A phenylalanine, set in a helix between a proline and a threonine, marks a site on Tum1, the probable 3-mercaptopyruvate sulfurtransferase of Schizosaccharomyces pombe.

The target sequence is: MFSVGKKISFILPIKGVLQKLKDNAQKTVLLDATWYLPTDTKNGKKEYLESRLPGAQYFDIDEAKDHKNPLPHMLPPADEFASYVGKLGIDRNTNVIIYDRKGFFSSPRVFWTFKVFGHEHVFLFPNAFNAWKTEGLELETGEPRTPKPVVYEGAKLNKDLVASFDDIVKVIESPDAAGVHIVDARAHERFLGNVPESRPGLASGHIPTSINIPFTETTAAGITAPKPEEDLEKVFSSHGLTDKSVPIITSCGSGVTASVLFAALKECGFKDVRVYDESWSGYGKRANEDSSLLATGP

The first baseline is an 80-residue minibinder: DKYVRIRISGVDPELLRKFAEEVQRIAEKYGVKVEIYVDGDTIEITLRGLSEDTAEWLIFELRFLAYELGIKVEVEFRKE

Predicted complex (target, then binder):
Amino acid sequence: MFSVGKKISFILPIKGVLQKLKDNAQKTVLLDATWYLPTDTKNGKKEYLESRLPGAQYFDIDEAKDHKNPLPHMLPPADEFASYVGKLGIDRNTNVIIYDRKGFFSSPRVFWTFKVFGHEHVFLFPNAFNAWKTEGLELETGEPRTPKPVVYEGAKLNKDLVASFDDIVKVIESPDAAGVHIVDARAHERFLGNVPESRPGLASGHIPTSINIPFTETTAAGITAPKPEEDLEKVFSSHGLTDKSVPIITSCGSGVTASVLFAALKECGFKDVRVYDESWSGYGKRANEDSSLLATGP
Amino acid sequence: DKYVRIRISGVDPELLRKFAEEVQRIAEKYGVKVEIYVDGDTIEITLRGLSEDTAEWLIFELRFLAYELGIKVEVEFRKE
């Protein structure tokens, strides 16, 4: 009895991480992508400076963004992405393994960012610190290692992985003809429109035609790892997502947790998944000014 | 005995009830006992029967839920 057509996972257990770190044929860089909510007392960069996985570089989601856009966490221009990661010692042939201290919270956003700019050798390492300790491995402390900068060539935005506001409008104007599922990763009460948005000027509700899958439905307890693939399949099928060829656009508040759904969907073999980078931070402003863009309730 | 205590006040009672329901659902995921006390617009939730690791994971998930709902919470972790 043999498995035929076995899927190659971009989500690595510690054994796979250690194998790539030992491989001298291809450079591997660990990225600490730890990011916390503004209301959290913890700071990801501060924690990184105190300790990290050996040799890890810090990827700052709040620094590697479009600084000319007032919306939070928007993708940087391709040349600025290239400059940023090149300073971390990452070129196009580098294996990039991304973790965050929570486990599976902010690292999927960085994974998606690399995929968007055409970086194929990118992987996720969930539950990294616990796995590292369980393996008996030591963390690195003291001053972080300074990488030798390299030139990153060929960064180009892949429109097949990013949805625009215009893409959303096309879906809601002709939902049957579009044949696209819009999936909202936010808490159910925000989706329903039952609570005010924390940011001023945002409507309460959701994108018309969208369905709600709060991102925590796809994670293990404590947001430490994605659920096993079998359980992810059950989560998605219970929401009517069974056809792996149907296009999906994920959305959330600002694009971080929509990327958790992106990674979970891709792990389950969904072929065509895009993130709506603006998410509610951009859409909610438009919907506040134009009620035809707003839905509330189930 | 170890516990996590969450205290919220000054929140719309219907939103507070929905928050408490979500806290119950999260606690069940962790196998944690929940005690809920409600007094007007004030709620106090106590979670018991947890390790330090479980408490830290619970607190993060509960803070995320509160952030999503625009609720300010006071969170306390105690060891007996």

Nothing here is measured in a lab: every structure and every outcome is a computed prediction. Each candidate is built on the baseline, the best design so far, and compared with it.

What do F60L and Y67F do to the starting design? The candidate ranks lower and is dropped. In the binder's second helix, one change removes an aromatic ring and the other a hydroxyl. Neither design is placed reliably on the target, so contacts cannot explain the result.

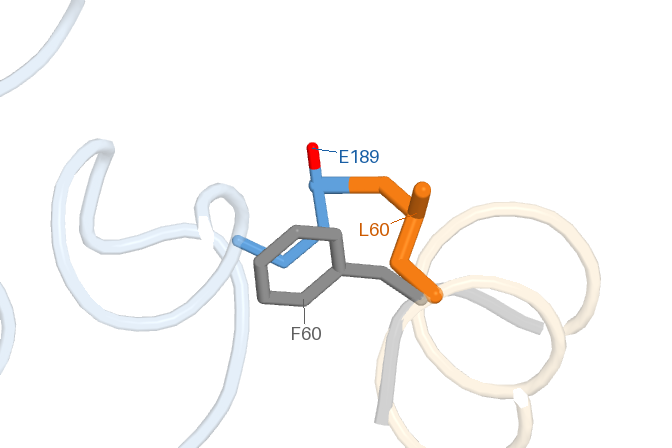
F60L is shown near target Glu189 with the old binder overlaid on the new pose, the old side chain in gray, the new in orange and the target in blue. Here and below, any dashes link polar atoms that lie close in one sampled model; the text counts only contacts that most of the models share.

How does F60L fare alongside E22W? This pair underperforms in silico, and the baseline stays. E22W puts a bulky ring in place of an acid in the first helix, but the binding mode remains uncertain. Suspicion falls on F60L, common to both candidates, though neither isolates it.

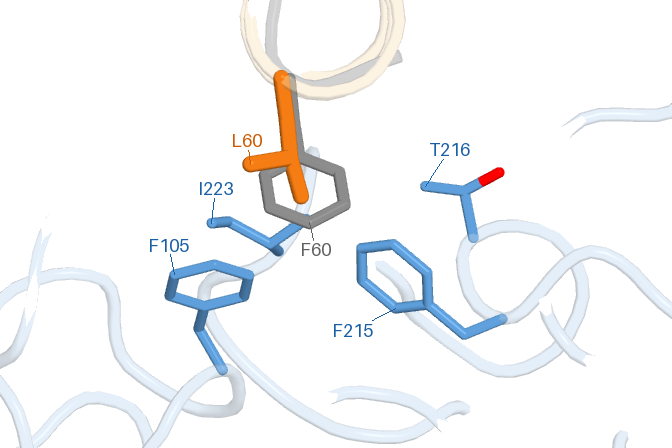
F60L appears with target Phe105, Phe215, Thr216 and Ile223, the old binder superimposed on the new pose.

What is the effect of Q24I? The ranking hardly moves, and the change is not kept. A hydrophobic side chain replaces a polar one in the first helix without finding a lasting partner on the target.

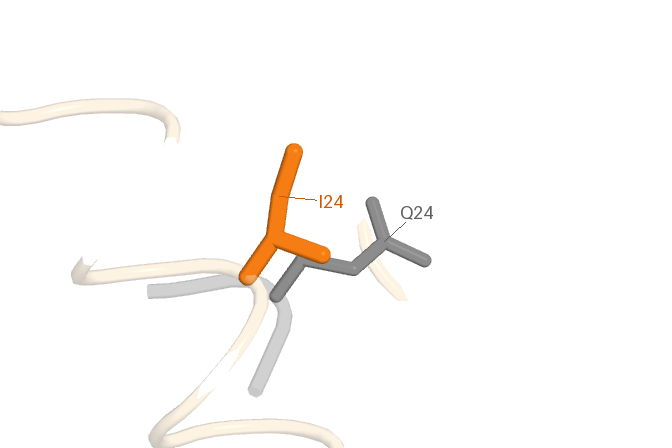
Q24I is shown with no target residue close enough to draw.

Where do D41G and T54E leave the design? It ranks higher and becomes the baseline. Neither Gly41, in a binder loop, nor Glu54, in the second helix, keeps in touch with the target. Glycine suits tight turns and glutamate favors helices more than threonine does, so the benefit may lie in the binder's own fold, through either change.

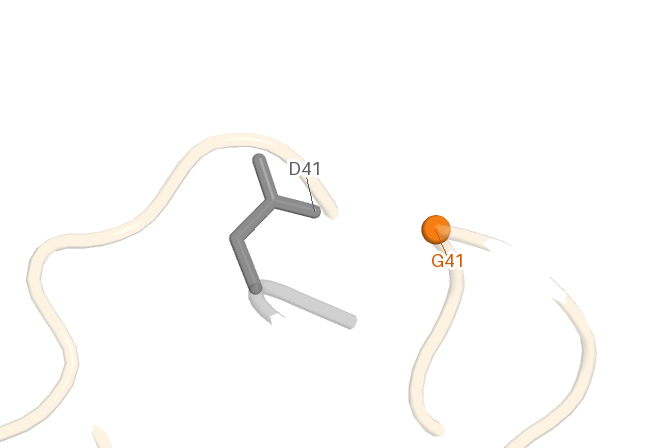
D41G is seen with the old binder overlaid on the new pose and no target residue nearby.

What follows from combining Q24I, G41D, E54L, E61Y and F64W? The candidate ranks far higher, and all five changes carry forward, including the return to Asp41. Binder positions 24 and 41 stay out of the interface, while Leu54 now grazes target Gly222.

Further along the second helix, binder Glu61 lies against target Gly222 and Ile223 in the old baseline, hydrogen bonding to the Gly222 backbone. Its replacement, Tyr61, rests on target Thr216. Binder Phe64 meets target Leu37, Phe105, Phe215 and Thr257, whereas Trp64 keeps Leu37 and Phe215 and trades the others for Arg186, Ala187 and Thr216.

The whole binder shifts as well. Its Glu68 reaches target Arg186, its Leu69 reaches target Val195, and its Trp57 exchanges target Thr224 for Ala221. Binder Lys29 leaves target Ala221, and binder Tyr30 loses a hydrogen bond to the target's Gly222 backbone. Broad rings plausibly suit this patch, where they can cover both hydrophobic residues and the nonpolar parts of arginine and threonine, but no single change can take the credit.

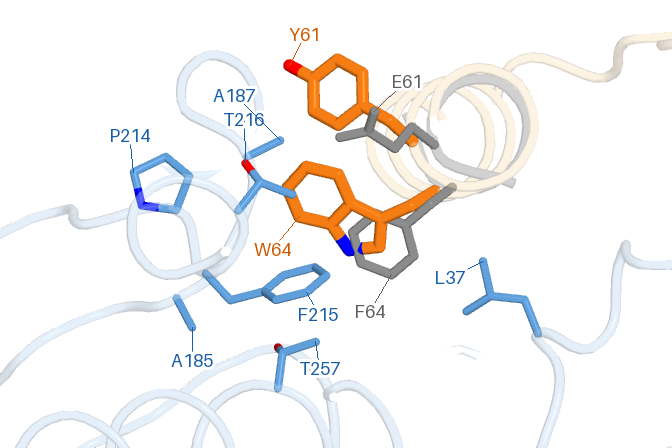
F64W and E61Y are shown among target Leu37, Ala185, Ala187, Pro214, Phe215, Thr216 and Thr257.

How does D53W compare with this baseline? It ranks lower and is discarded. Asp53, in the binder's second helix, only brushes target Gly222, while tryptophan settles against target Ala221. Binder Arg63 picks up target Asp40, but binder Glu68 and Leu69 lose their packing against target Arg190 and Val195, respectively. One reading is that accommodating tryptophan at this end of the helix loosens the other.

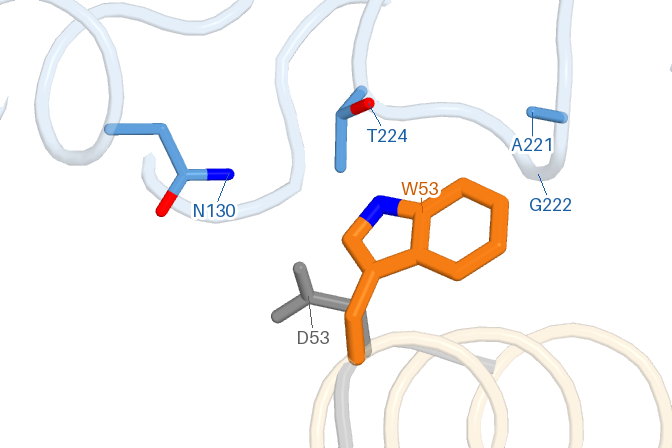
D53W is drawn beside target Asn130, Ala221, Gly222 and Thr224.

What comes of E22L together with L54T? The pair underperforms in silico and is set aside. Binder position 22 has no regular target partner in either form. Threonine at 54 gives up leucine's light touch on target Gly222, and binder Trp57 loses that glycine too. A beta-branched residue may unsettle this stretch of helix, although a new hydrophobic residue at 22 could also be responsible.

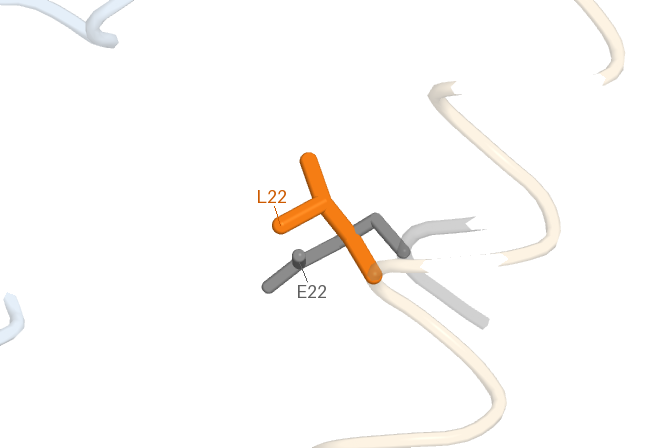
E22L appears with no target residue in drawing range.

Does V32I make a difference? The ranking is about level, so Val32 stays. This binder loop position engages the target with neither side chain. Elsewhere, binder Leu15 meets target Glu189, binder Trp57 meets target Thr224, and binder Glu56 forms a salt bridge with target Lys102. Extra contacts in a model do not necessarily lift a design.

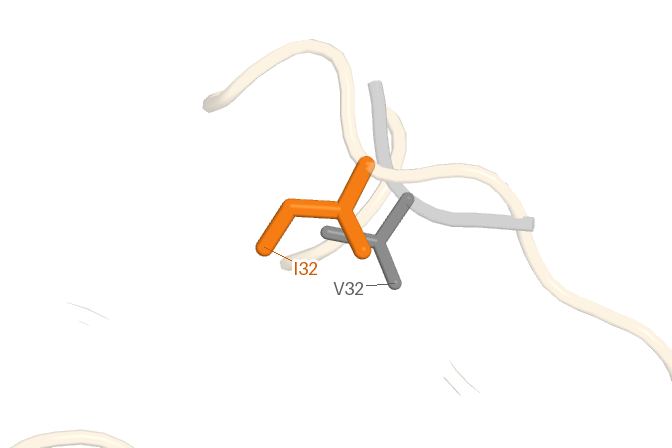
V32I is pictured without any neighboring target residue.

What happens with D39E, G40N and V75I? The candidate roughly ties with the baseline and is not adopted. The changes lie in the binder's second strand, a loop and the fourth strand, all outside the interface. Binder Arg63 gains a salt bridge to target Asp40 and binder Trp57 reaches target Thr224, while binder Leu69 slips off target Val195, with no evident net effect.

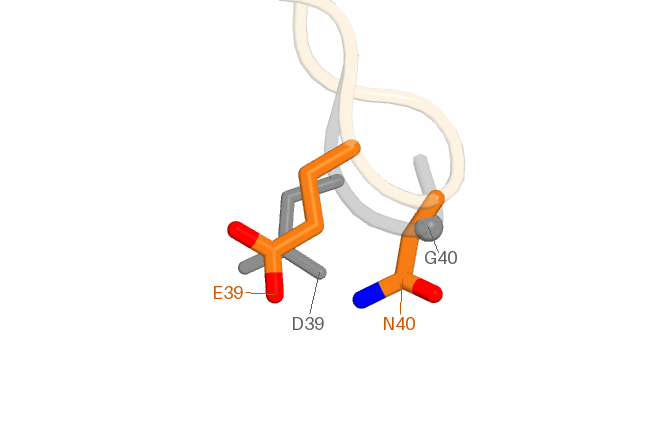
D39E and G40N are shown with the target too distant to draw.

How does G40N fare when paired with L69M? This candidate outperforms the baseline in silico and replaces it. Binder position 40 still makes no persistent target contact. In the second helix, Leu69 lies against target Glu189 and Val195, while Met69 retains only Glu189. Flexible, unbranched methionine might fit more easily along that glutamate, but the contacts do not explain the gain, and neither change is tested alone.

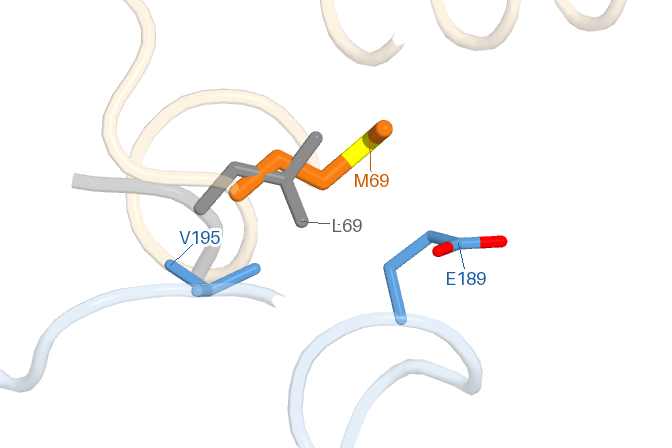
L69M is shown next to target Glu189 and Val195.

What does D12N do? It leaves the ranking essentially unchanged, and Asp12 remains. Acid and amide alike skim target Asn194 from a binder loop, which suggests that charge matters little at this edge of the site.

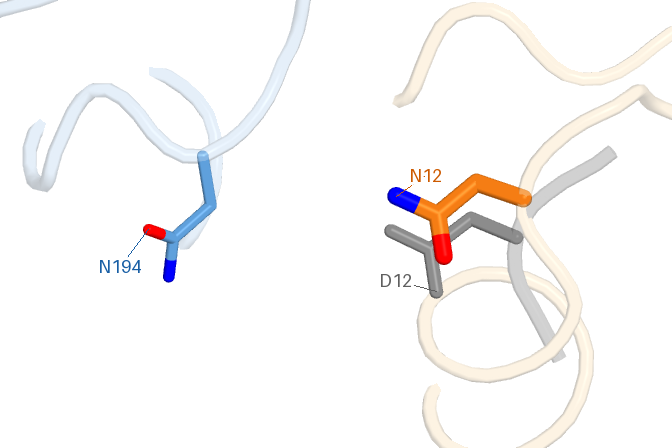
D12N appears beside target Asn194.

How does V75I perform by itself? It ranks about the same and is left out. Neither side chain in this binder strand holds a target contact, though details move elsewhere. Binder Glu56 pairs with target Lys102 as binder Phe60 leaves that lysine. Binder Tyr30 and Trp57 lose target Ala221, and Trp57 instead meets target Ile223 and hydrogen bonds to the Gly222 backbone. These exchanges may simply cancel.

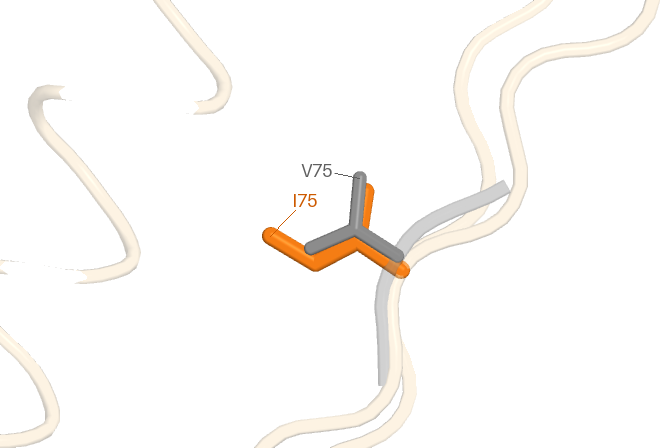
V75I is drawn with no target residue close by.

Where does E44T place the design? It finishes about even with the baseline, which stands. Neither the acid nor the threonine reaches the target consistently from the binder's third strand. Binder Tyr30 and Trp57 gain hydrogen bonds to the backbones of target Ala221 and Ile223, respectively, and binder Leu54 closes on target Gly222, without apparent benefit.

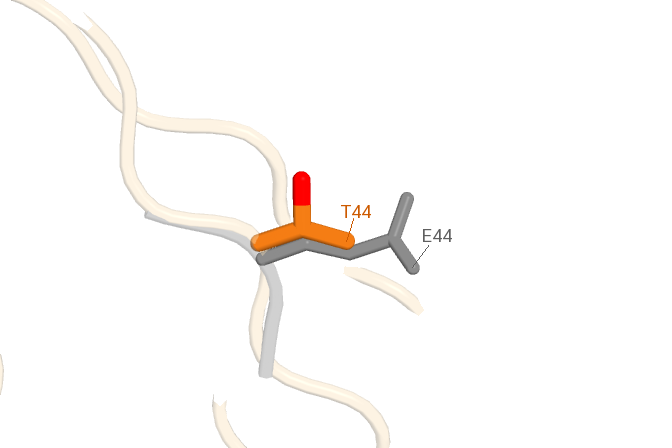
E44T is shown with no target residue near enough to include.

What does F60L do on its own in the present baseline? The candidate ranks lower, so Phe60 stays. From the second helix, the binder's phenylalanine lies against target Lys102 and Phe105, whereas leucine meets target Ile223. Binder Trp64, Leu15 and Tyr30 also lose target Leu37, Val195 and Ala221, respectively. A salt bridge from binder Glu56 to target Lys102 and contact between binder Trp57 and target Ile223 do not compensate. A flat ring probably suits the neighboring phenylalanine and the lysine's carbon chain better than branched leucine does, which fits both earlier candidates carrying F60L.

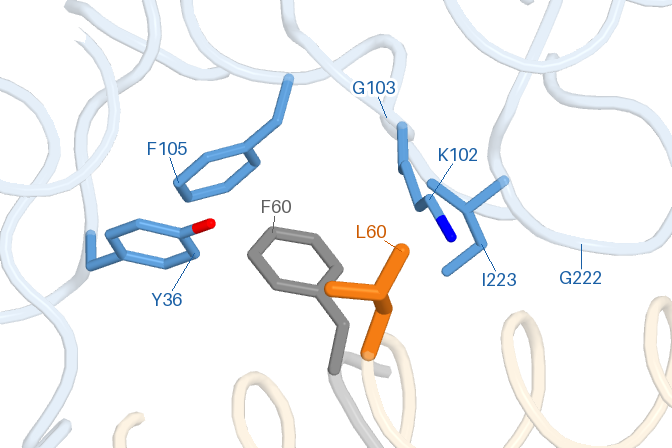
F60L is seen with target Tyr36, Lys102, Gly103, Phe105, Gly222 and Ile223.

What results from V11M with D53Y? The ranking stays much the same, and neither change is kept. Binder loop position 11 remains outside the interface. Where binder Asp53 only grazes target Asn130 and Gly222, Tyr53 presses against both and Ile223, and hydrogen bonds to target Asn127 and Thr224, including the latter's backbone. These polar bonds may be why tyrosine seems tolerated where tryptophan is not, though V11M clouds the comparison.

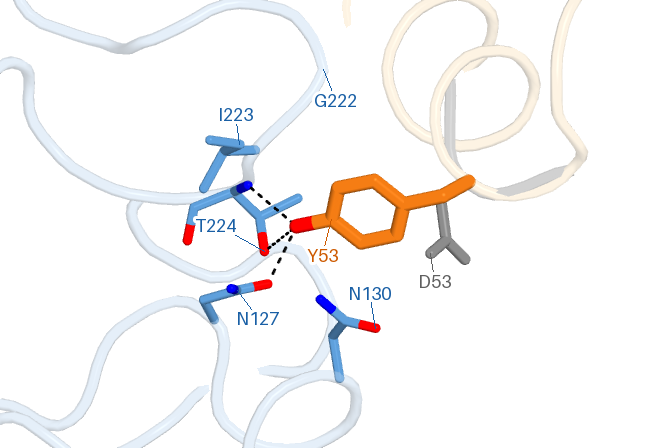
D53Y is shown among target Asn127, Asn130, Gly222, Ile223 and Thr224.

The best design overall is the baseline reached with G40N and L69M. It differs from the start by Q24I, G40N, T54L, E61Y, F64W and L69M, ranks far higher, and has a confidently predicted interface.

Its sequence is: DKYVRIRISGVDPELLRKFAEEVIRIAEKYGVKVEIYVDNDTIEITLRGLSEDLAEWLIFYLRWLAYEMGIKVEVEFRKE

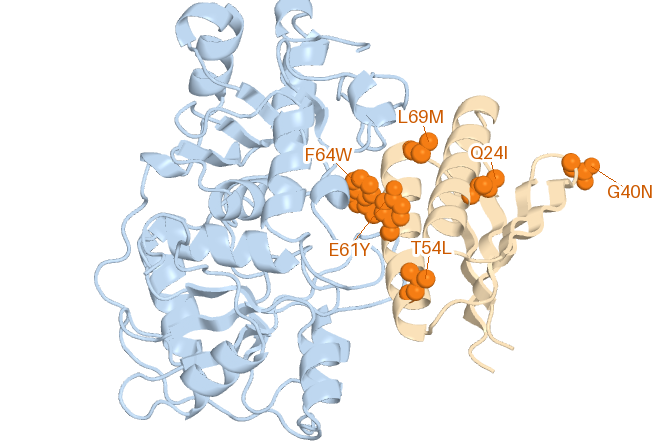
The final complex shows the target in pale blue and the binder in pale orange, with side chains that differ from the start as orange spheres.

Against this target, the predictions favor a helix with a broad aromatic face. At its center, binder Trp64 spans target Leu37, Arg186, Ala187, Phe215 and Thr216, with binder Tyr61 also on Thr216. Binder Phe60, whose ring has the support of an isolated change, covers target Lys102 and Phe105. Binder Trp57 extends the face to target Ala221 and Gly222, helped at Ala221 by Tyr30 from the first helix, and binder Tyr67 extends it to target Leu37 and Thr39.

Around those rings, the favored model has complementary charges, though none is tested directly: binder Lys18, Glu56 and Glu68 pair with target Glu189, Lys42 and Arg190, respectively. Nonpolar binder Leu15 and Met69 also lie along target Glu189. The predictions argue against leucine at binder position 60, tryptophan at 53 and, less certainly, threonine at 54, and they give little reason to add peripheral contacts for their own sake.